# Recognizing a methionine-rich surface on Na(+)-translocating NADH-quinone reductase subunit B

A methionine on a loop of Na(+)-translocating NADH-quinone reductase subunit B marked the site examined here. Its flexible, nonpolar side chain lay among residues from the third and fourth helices of a 94-residue minibinder, which also covered neighboring strands and loops of the target.

Target sequence: MDKFSYTQVCDAALDIDYLEVQSFEMSVYLVYLKAHGKAGFVYENDRPKRFFSTGQIREAFAHCQVAEAAMKHDSPYDEMIGNPPKGASQMTMPFSMQLPY

Starting binder sequence: GLDRLIENLEKILGNPDENLDEPLSPKKIKQLKKALDEFIEEMKNAKPGSPYGDAARLAKYVRHRADKKPITRRQLANVIEMLKNLRYFARKAQ

Predicted complex (target, then binder):
Amino acid sequence: MDKFSYTQVCDAALDIDYLEVQSFEMSVYLVYLKAHGKAGFVYENDRPKRFFSTGQIREAFAHCQVAEAAMKHDSPYDEMIGNPPKGASQMTMPFSMQLPY
Amino acid sequence: GLDRLIENLEKILGNPDENLDEPLSPKKIKQLKKALDEFIEEMKNAKPGSPYGDAARLAKYVRHRADKKPITRRQLANVIEMLKNLRYFARKAQ
Repeated sequence: MDKFSYTQVCDAALDIDYLEVQSFEMSVYLVYLKAHGKAGFVYENDRPKRFFSTGQIREAFAHCQVAEAAMKHDSPYDEMIGNPPKGASQMTMPFSMQLPY
Repeated sequence: GLDRLIENLEKILGNPDENLDEPLSPKKIKQLKKALDEFIEEMKNAKPGSPYGDAARLAKYVRHRADKKPITRRQLANVIEMLKNLRYFARKAQ
């Protein structure tokens, strides 16, 4: 799995094929990117960069060209049946990079 | 509709920049549950995969979550942002 440096993202206008916002308890977000043949999370200081709102993500990537964006969100399925089935337990929705919307 | 839900949740939140780690009061949780229940019923026939269908799924998730754990002001603010994101796509589909 590749890694994208948050500093590099901030300093460069990347062409991003796919940006995925991963929501955890509606309070912490991680960002997964596909760009330039690489795929992986955005990192800062050797750990995945934590964002605390989608607005922070939109601002951080405002200078990038993002072809497609989605949000992957926690599902109540995990709380109802214990361990999630592979690929079925999370809610995915389209995500807009526009500021403000 | 979705506009009404967003407006109701914004009223429950109040100032979006203050006390984000504070849990919502029991009174505000009751107001939140009522707003979500009304929206879920209103959208019971929304097409799966549509922006309204996705908004209903999110509302059900938050409604269920509200019965299990405290909800912070940050979490409510983020739900509002997610609903506004879905509203953007709903408006583009028109």

All structures and binding effects described here were predicted by computation, and none was measured in an experiment. Each mutant was made from the best design so far and compared with it, and all mutations were in the binder.

## The surface around target M26

The mutant L58->Q/N78->Y had far weaker predicted binding than the starting design. Binder L58, on helix 3, had rested against target H73 and M91. Binder N78, on helix 4, had hydrogen-bonded to the backbone of the target's loop methionine, M26, and lain against that residue and Y29. The mutant could not be placed reliably on the target. A polar glutamine may have suited the leucine's surroundings poorly, or a tyrosine may have been too bulky to replace the small amide.

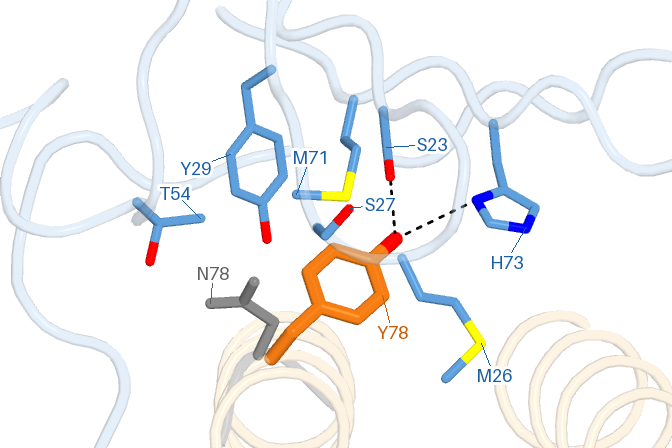
Binder N78->Y near target M26, S27 and Y29, with the old side chain in gray, the new one in orange and target residues in blue. In every panel, a dashed line is a polar contact in that particular model; some don't hold up in repeat predictions, and the text doesn't count them.

With R57->S/M82->A, computed binding went down sharply. Binder R57, on helix 3, had touched only target M91, whereas M82, on helix 4, had nestled among target M26, Y29, M71 and H73. No dependable bound arrangement emerged. Alanine would leave much of the methionine's space empty, which seemed the likelier cause, although the mutations were not tested separately.

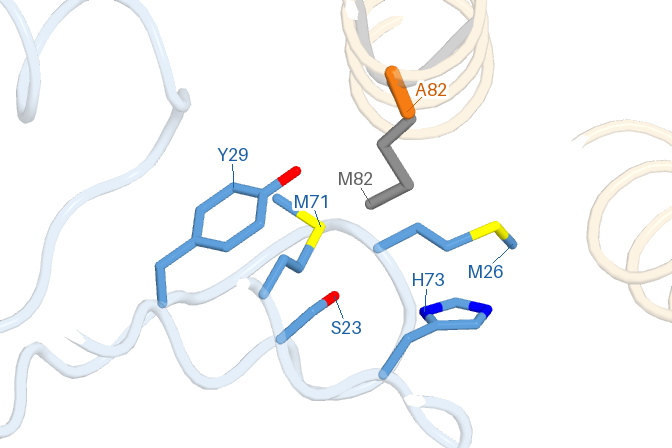
Binder M82->A among target M26, Y29, M71 and H73, with the mutant superimposed on the earlier design's pose.

## Helix 4 and target P94 to S96

Y88->K/F89->L was predicted to impair binding severely. On helix 4, binder Y88 had leaned on target S96, and F89 had covered target P94, F95 and S96. The mutant's position on the target was uncertain. Broad aromatic faces pack well against proline and phenylalanine rings, and lysine and leucine probably could not supply the same surface.

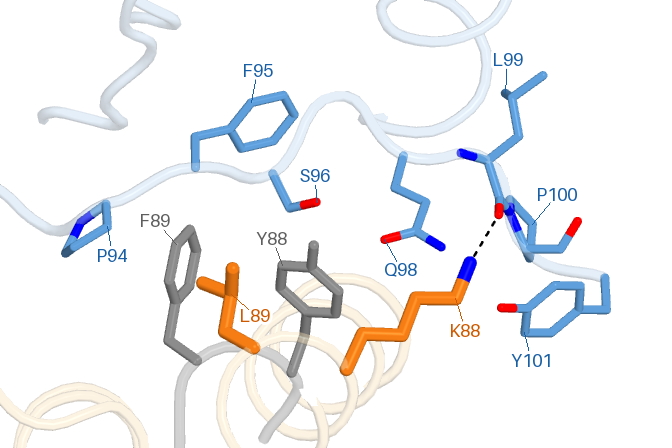
Binder Y88->K/F89->L beside target P94, F95 and S96.

Predicted binding was much weaker for Y61->A/N85->Y. Binder Y61, on helix 3, had spanned target M26, H73, D74 and P76. Binder N85, on helix 4, had hydrogen-bonded to the backbone of target P94 and S96 while touching F95. No convincing complex was obtained, so the explanation remained an inference: one mutation removed a well-surrounded ring, and the other put a ring where a compact polar group had fitted.

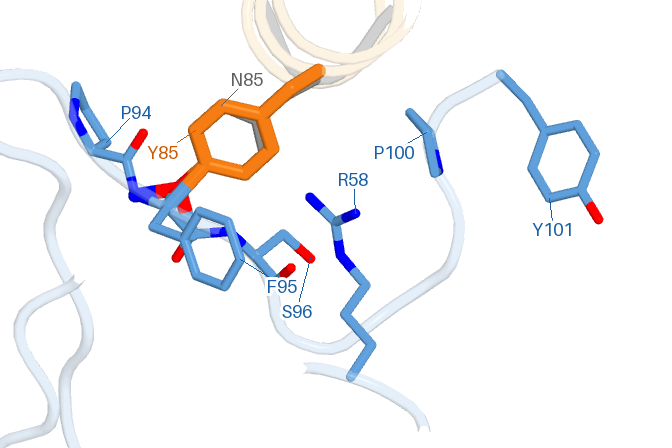
Binder N85->Y near target R58, P94, F95 and S96.

The pair D54->H/N85->D was predicted to diminish binding greatly. Binder D54, on helix 3, had only grazed target M91, M93 and P94, and the histidine settled against M93. Binder D85 formed a salt bridge with target R58 in place of the asparagine's backbone hydrogen bonds and contact with target F95. Binder L58 and Y61 also lost target H73, and binder R74 lost target S27. Aspartate resembles asparagine in shape, but its charged side chain cannot donate a hydrogen bond, and the salt bridge may have been poor compensation.

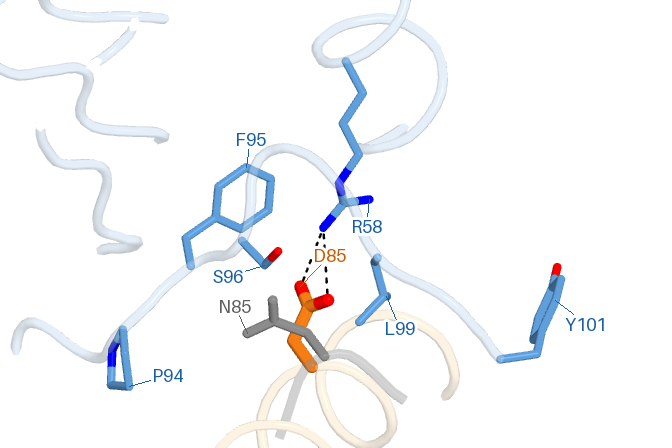
Binder N85->D with target R58, P94, F95 and S96.

Computed binding went far down with E81->Y/N85->M. Binder E81, on helix 4, had hydrogen-bonded to the backbone and side chain of target T54, and N85 to the target backbone at P94 and S96. The mutant had no trustworthy placement. Methionine could not reproduce the amide's bonds, and tyrosine may have disturbed those at target T54.

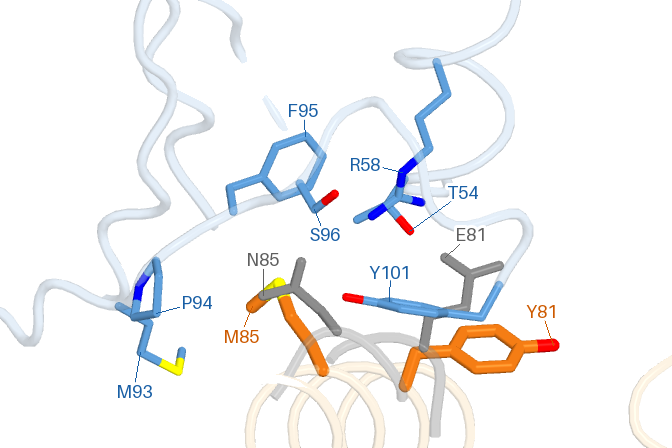
Binder E81->Y/N85->M near target T54, R58, P94 and S96.

For N85->V/F89->W, predicted binding was far weaker. Both original binder residues had engaged target P94 to S96, and no reliable structure showed what their replacements did. Valine has no side-chain hydrogen-bonding group, and tryptophan may have been too large for the phenylalanine's place. Every replacement of binder N85 had accompanied a large predicted loss, which pointed to a need for its amide, although each came with a second mutation.

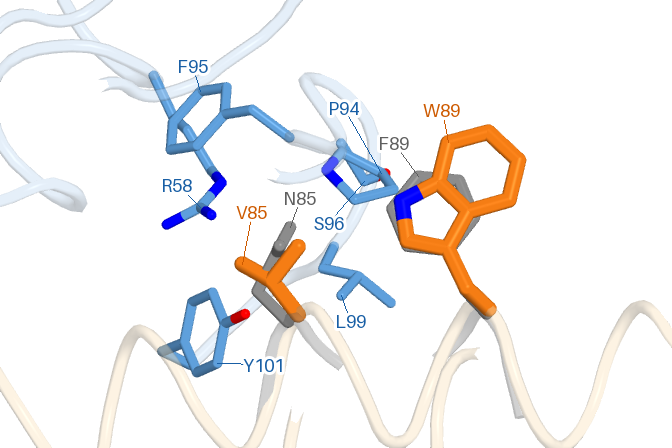
Binder N85->V/F89->W beside target P94, F95 and S96.

## The target loops bearing E25 and P76

Y61->F/Q75->G was predicted to impair binding, and the starting design remained the best so far. Without the hydroxyl, binder F61 kept target M26 and H73 but no longer reached D74 and P76. Binder Q75, on helix 4, had hydrogen-bonded to the backbone of target E25 and lain against M26, which glycine scarcely brushed. Binder N78 and V79 also stopped packing against target M26, suggesting a looser fit around that methionine.

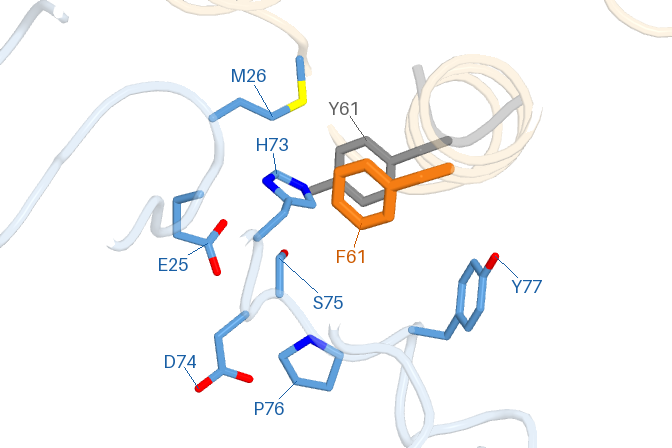
Binder Y61->F among target M26, H73, D74 and P76.

H64->L/R65->Y was predicted to improve binding, and this mutant became the best design so far. On helix 3, binder H64 had hardly reached target M80, whereas leucine lay against target P76 and Y77. Binder R65 had formed a salt bridge with target E25; tyrosine hydrogen-bonded to that glutamate and packed against both it and M26. Binder K69, in a loop, took over the salt bridge, and binder D54 gained contact with target M93. The added nonpolar packing plausibly outweighed the contacts lost between binder L58 and target H73 and between binder R74 and target S27.

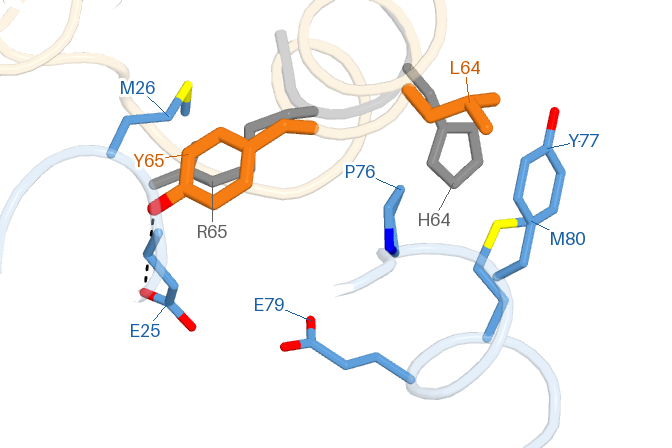
Binder H64->L/R65->Y near target E25, M26, P76 and Y77.

With Y65->K/E81->I, computed binding went down steeply. Binder K65 touched target E25 and formed a salt bridge with it, but lacked the tyrosine's contact with target M26. Binder E81 had only skimmed target T54 and P100 in the best design so far, and isoleucine made similarly faint contacts. Binder M82 also lost target Y29. Charge pairing may have been no substitute for the ring's packing, though a cost from the isoleucine could not be excluded.

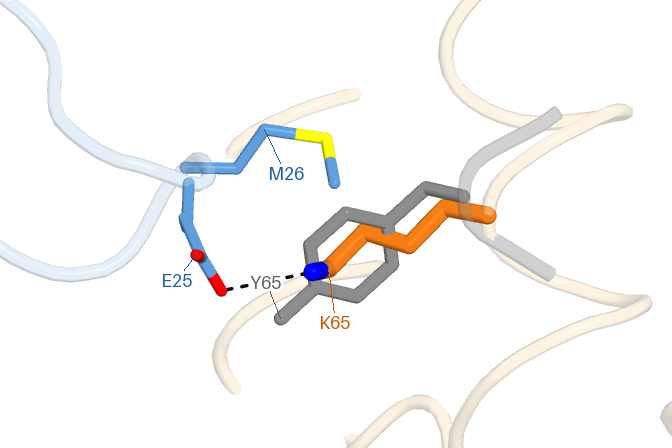
Binder Y65->K beside target E25 and M26.

The mutant N78->M/F89->R had much weaker predicted binding. Binder N78 had been hydrogen-bonding to the target backbone at M26 and F52, and binder F89 still covered target P94 to S96. The mutant could not be positioned with confidence. Methionine lacked the amide for those bonds, and arginine brought charge to a largely nonpolar patch, so either could have been responsible.

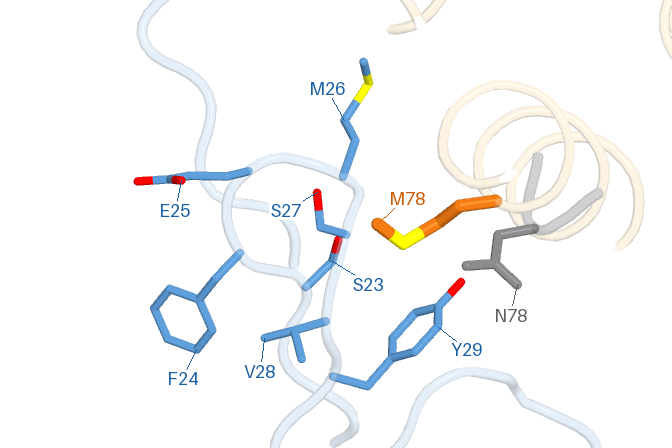
Binder N78->M near target E25, M26, S27 and Y29.

## Helix 3 and the target strand bearing M91

R57->Y/L64->K was predicted to diminish binding. Binder Y57 touched target M91, as the arginine had. Binder K64 lay against target M80, giving up the leucine's contacts with target P76 and Y77. Binder D54 gained target M91, while binder Y61 lost target D74. The loss of nonpolar packing around target P76 offered the simplest interpretation.

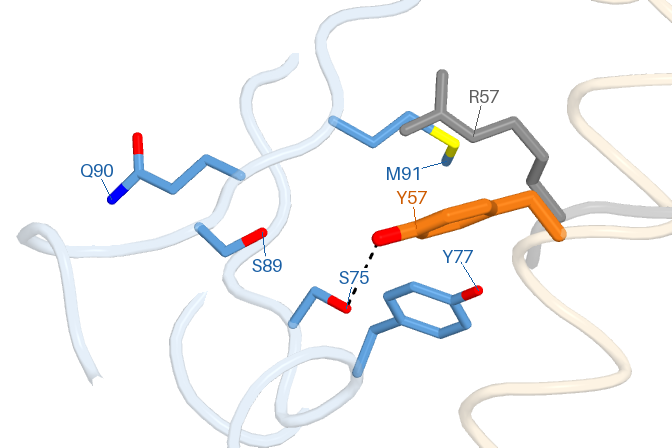
Binder R57->Y near target S75, Y77 and M91.

Computed binding went up with D17->Y/D54->L, and both mutations were carried forward. Binder position 17, in a loop, made no lasting contact with the target before or after. Binder D54 had touched target M93, whereas leucine lay across both M91 and M93, and binder L58 regained target H73. A hydrocarbon side chain generally suits methionine neighbors better than a carboxylate does, making L54 the more evident explanation, though its effect was not isolated.

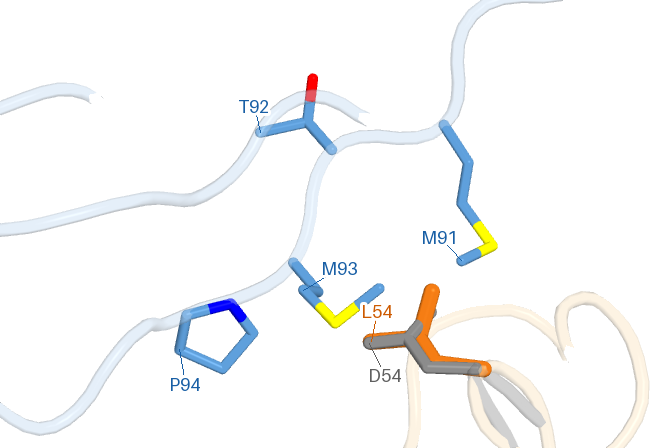
Binder D54->L beside target M91, M93 and P94.

R57->V/K69->N left predicted binding essentially unchanged and was not kept. Binder V57 preserved the contact with target M91 and added one with target P76. Binder N69 lost the lysine's salt bridge to target E25 and made no persistent contact of its own. Binder Y65 also lost its hydrogen bond to that glutamate, and binder Y61 its contact with target S75. The gain and losses may have cancelled, or each may have mattered little.

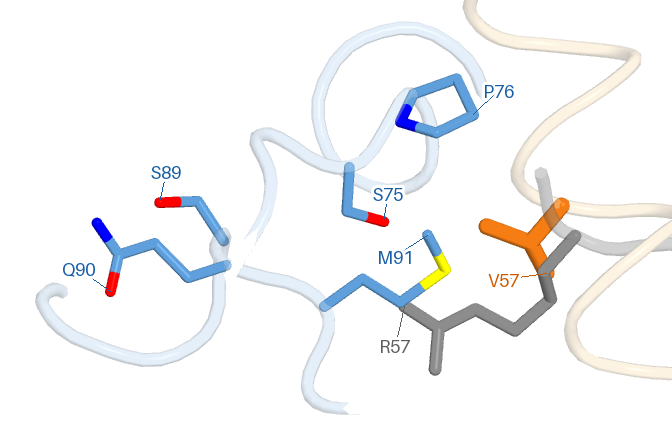
Binder R57->V near target S75, P76 and M91.

A56->G/R57->E was predicted to boost binding, making this mutant the best design so far. Binder position 56, on helix 3, had no sustained contact with the target as alanine or glycine, and binder E57 touched target M91 just as arginine had. The contacts did not explain the gain.

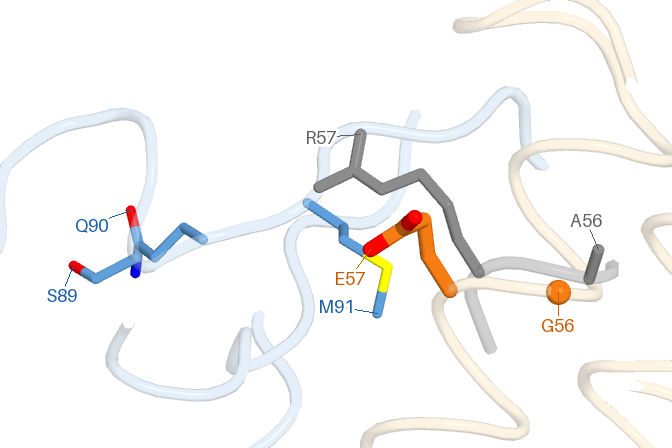
Binder A56->G/R57->E near target S89, Q90 and M91.

## Target H73 and the backbone at M26 and F52

For L58->M/N78->Q, predicted binding was far weaker, and the mutations were set aside. Binder M58 kept the leucine's contact with target H73 and added M91. Binder Q78 still lay against target M26 and Y29, but the asparagine's hydrogen bonds to the backbone of target M26 and F52 were gone. Binder E81 also lost a hydrogen bond to the backbone of target G55, and binder M82 lost target M26. Glutamine carries the same amide one methylene farther out, probably too far for this geometry, although binder M58 may have contributed.

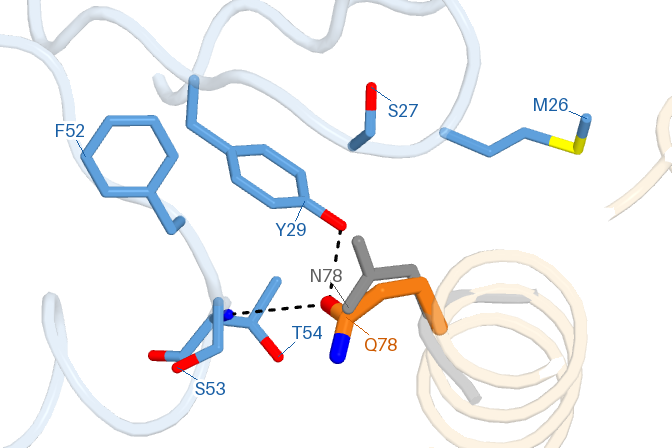
Binder N78->Q among target M26, Y29, F52 and T54.

## The interface as a whole

The best design overall carried D17->Y/D54->L/A56->G/R57->E/H64->L/R65->Y, and its predicted binding was far stronger than that of the starting design. Its interface was modelled with confidence.

Final binder sequence: GLDRLIENLEKILGNPYENLDEPLSPKKIKQLKKALDEFIEEMKNAKPGSPYGLAGELAKYVRLYADKKPITRRQLANVIEMLKNLRYFARKAQ

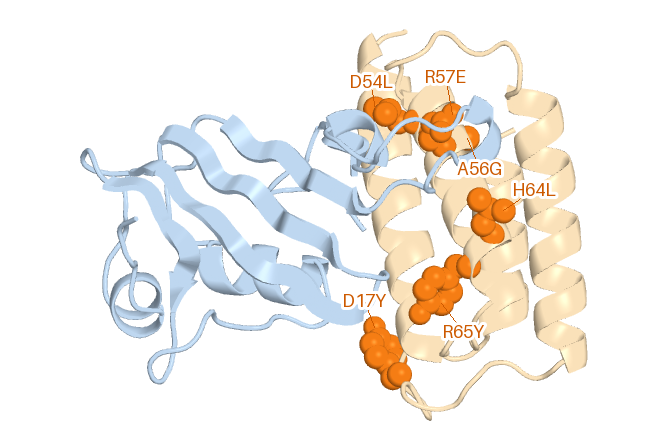
The whole final complex, with the target in pale blue, the binder in pale orange and the side chains that differ from the start as orange spheres.

On binder helix 4, the predictions favored short amides that bonded to the target backbone, set among larger nonpolar side chains. Binder N78 engaged target M26 and F52, while binder N85 engaged target P94 and S96 and also hydrogen-bonded to target R58. Binder M82 filled the space among target M26, Y29, M71 and H73, and binder F89 and Y88 covered target P94 to S96. Binder Q75 and E81 added hydrogen bonds at target E25, T54 and G55.

On binder helix 3, the predictions favored leucine at 54 against target M93, leucine at 58 against target H73, leucine at 64 against target P76, and tyrosines at 61 and 65 beside target M26. Binder position 57 accepted varied side chains, and the salt bridge from binder K69 appeared dispensable. Because the mutations came in pairs, these individual preferences remained inferences. Within that limit, the predictions argued against shrinking binder Y61, Q75 or M82, against placing positive charge at 64, 65, 88 or 89, and against replacing N78 or N85, even with their closest chemical relatives.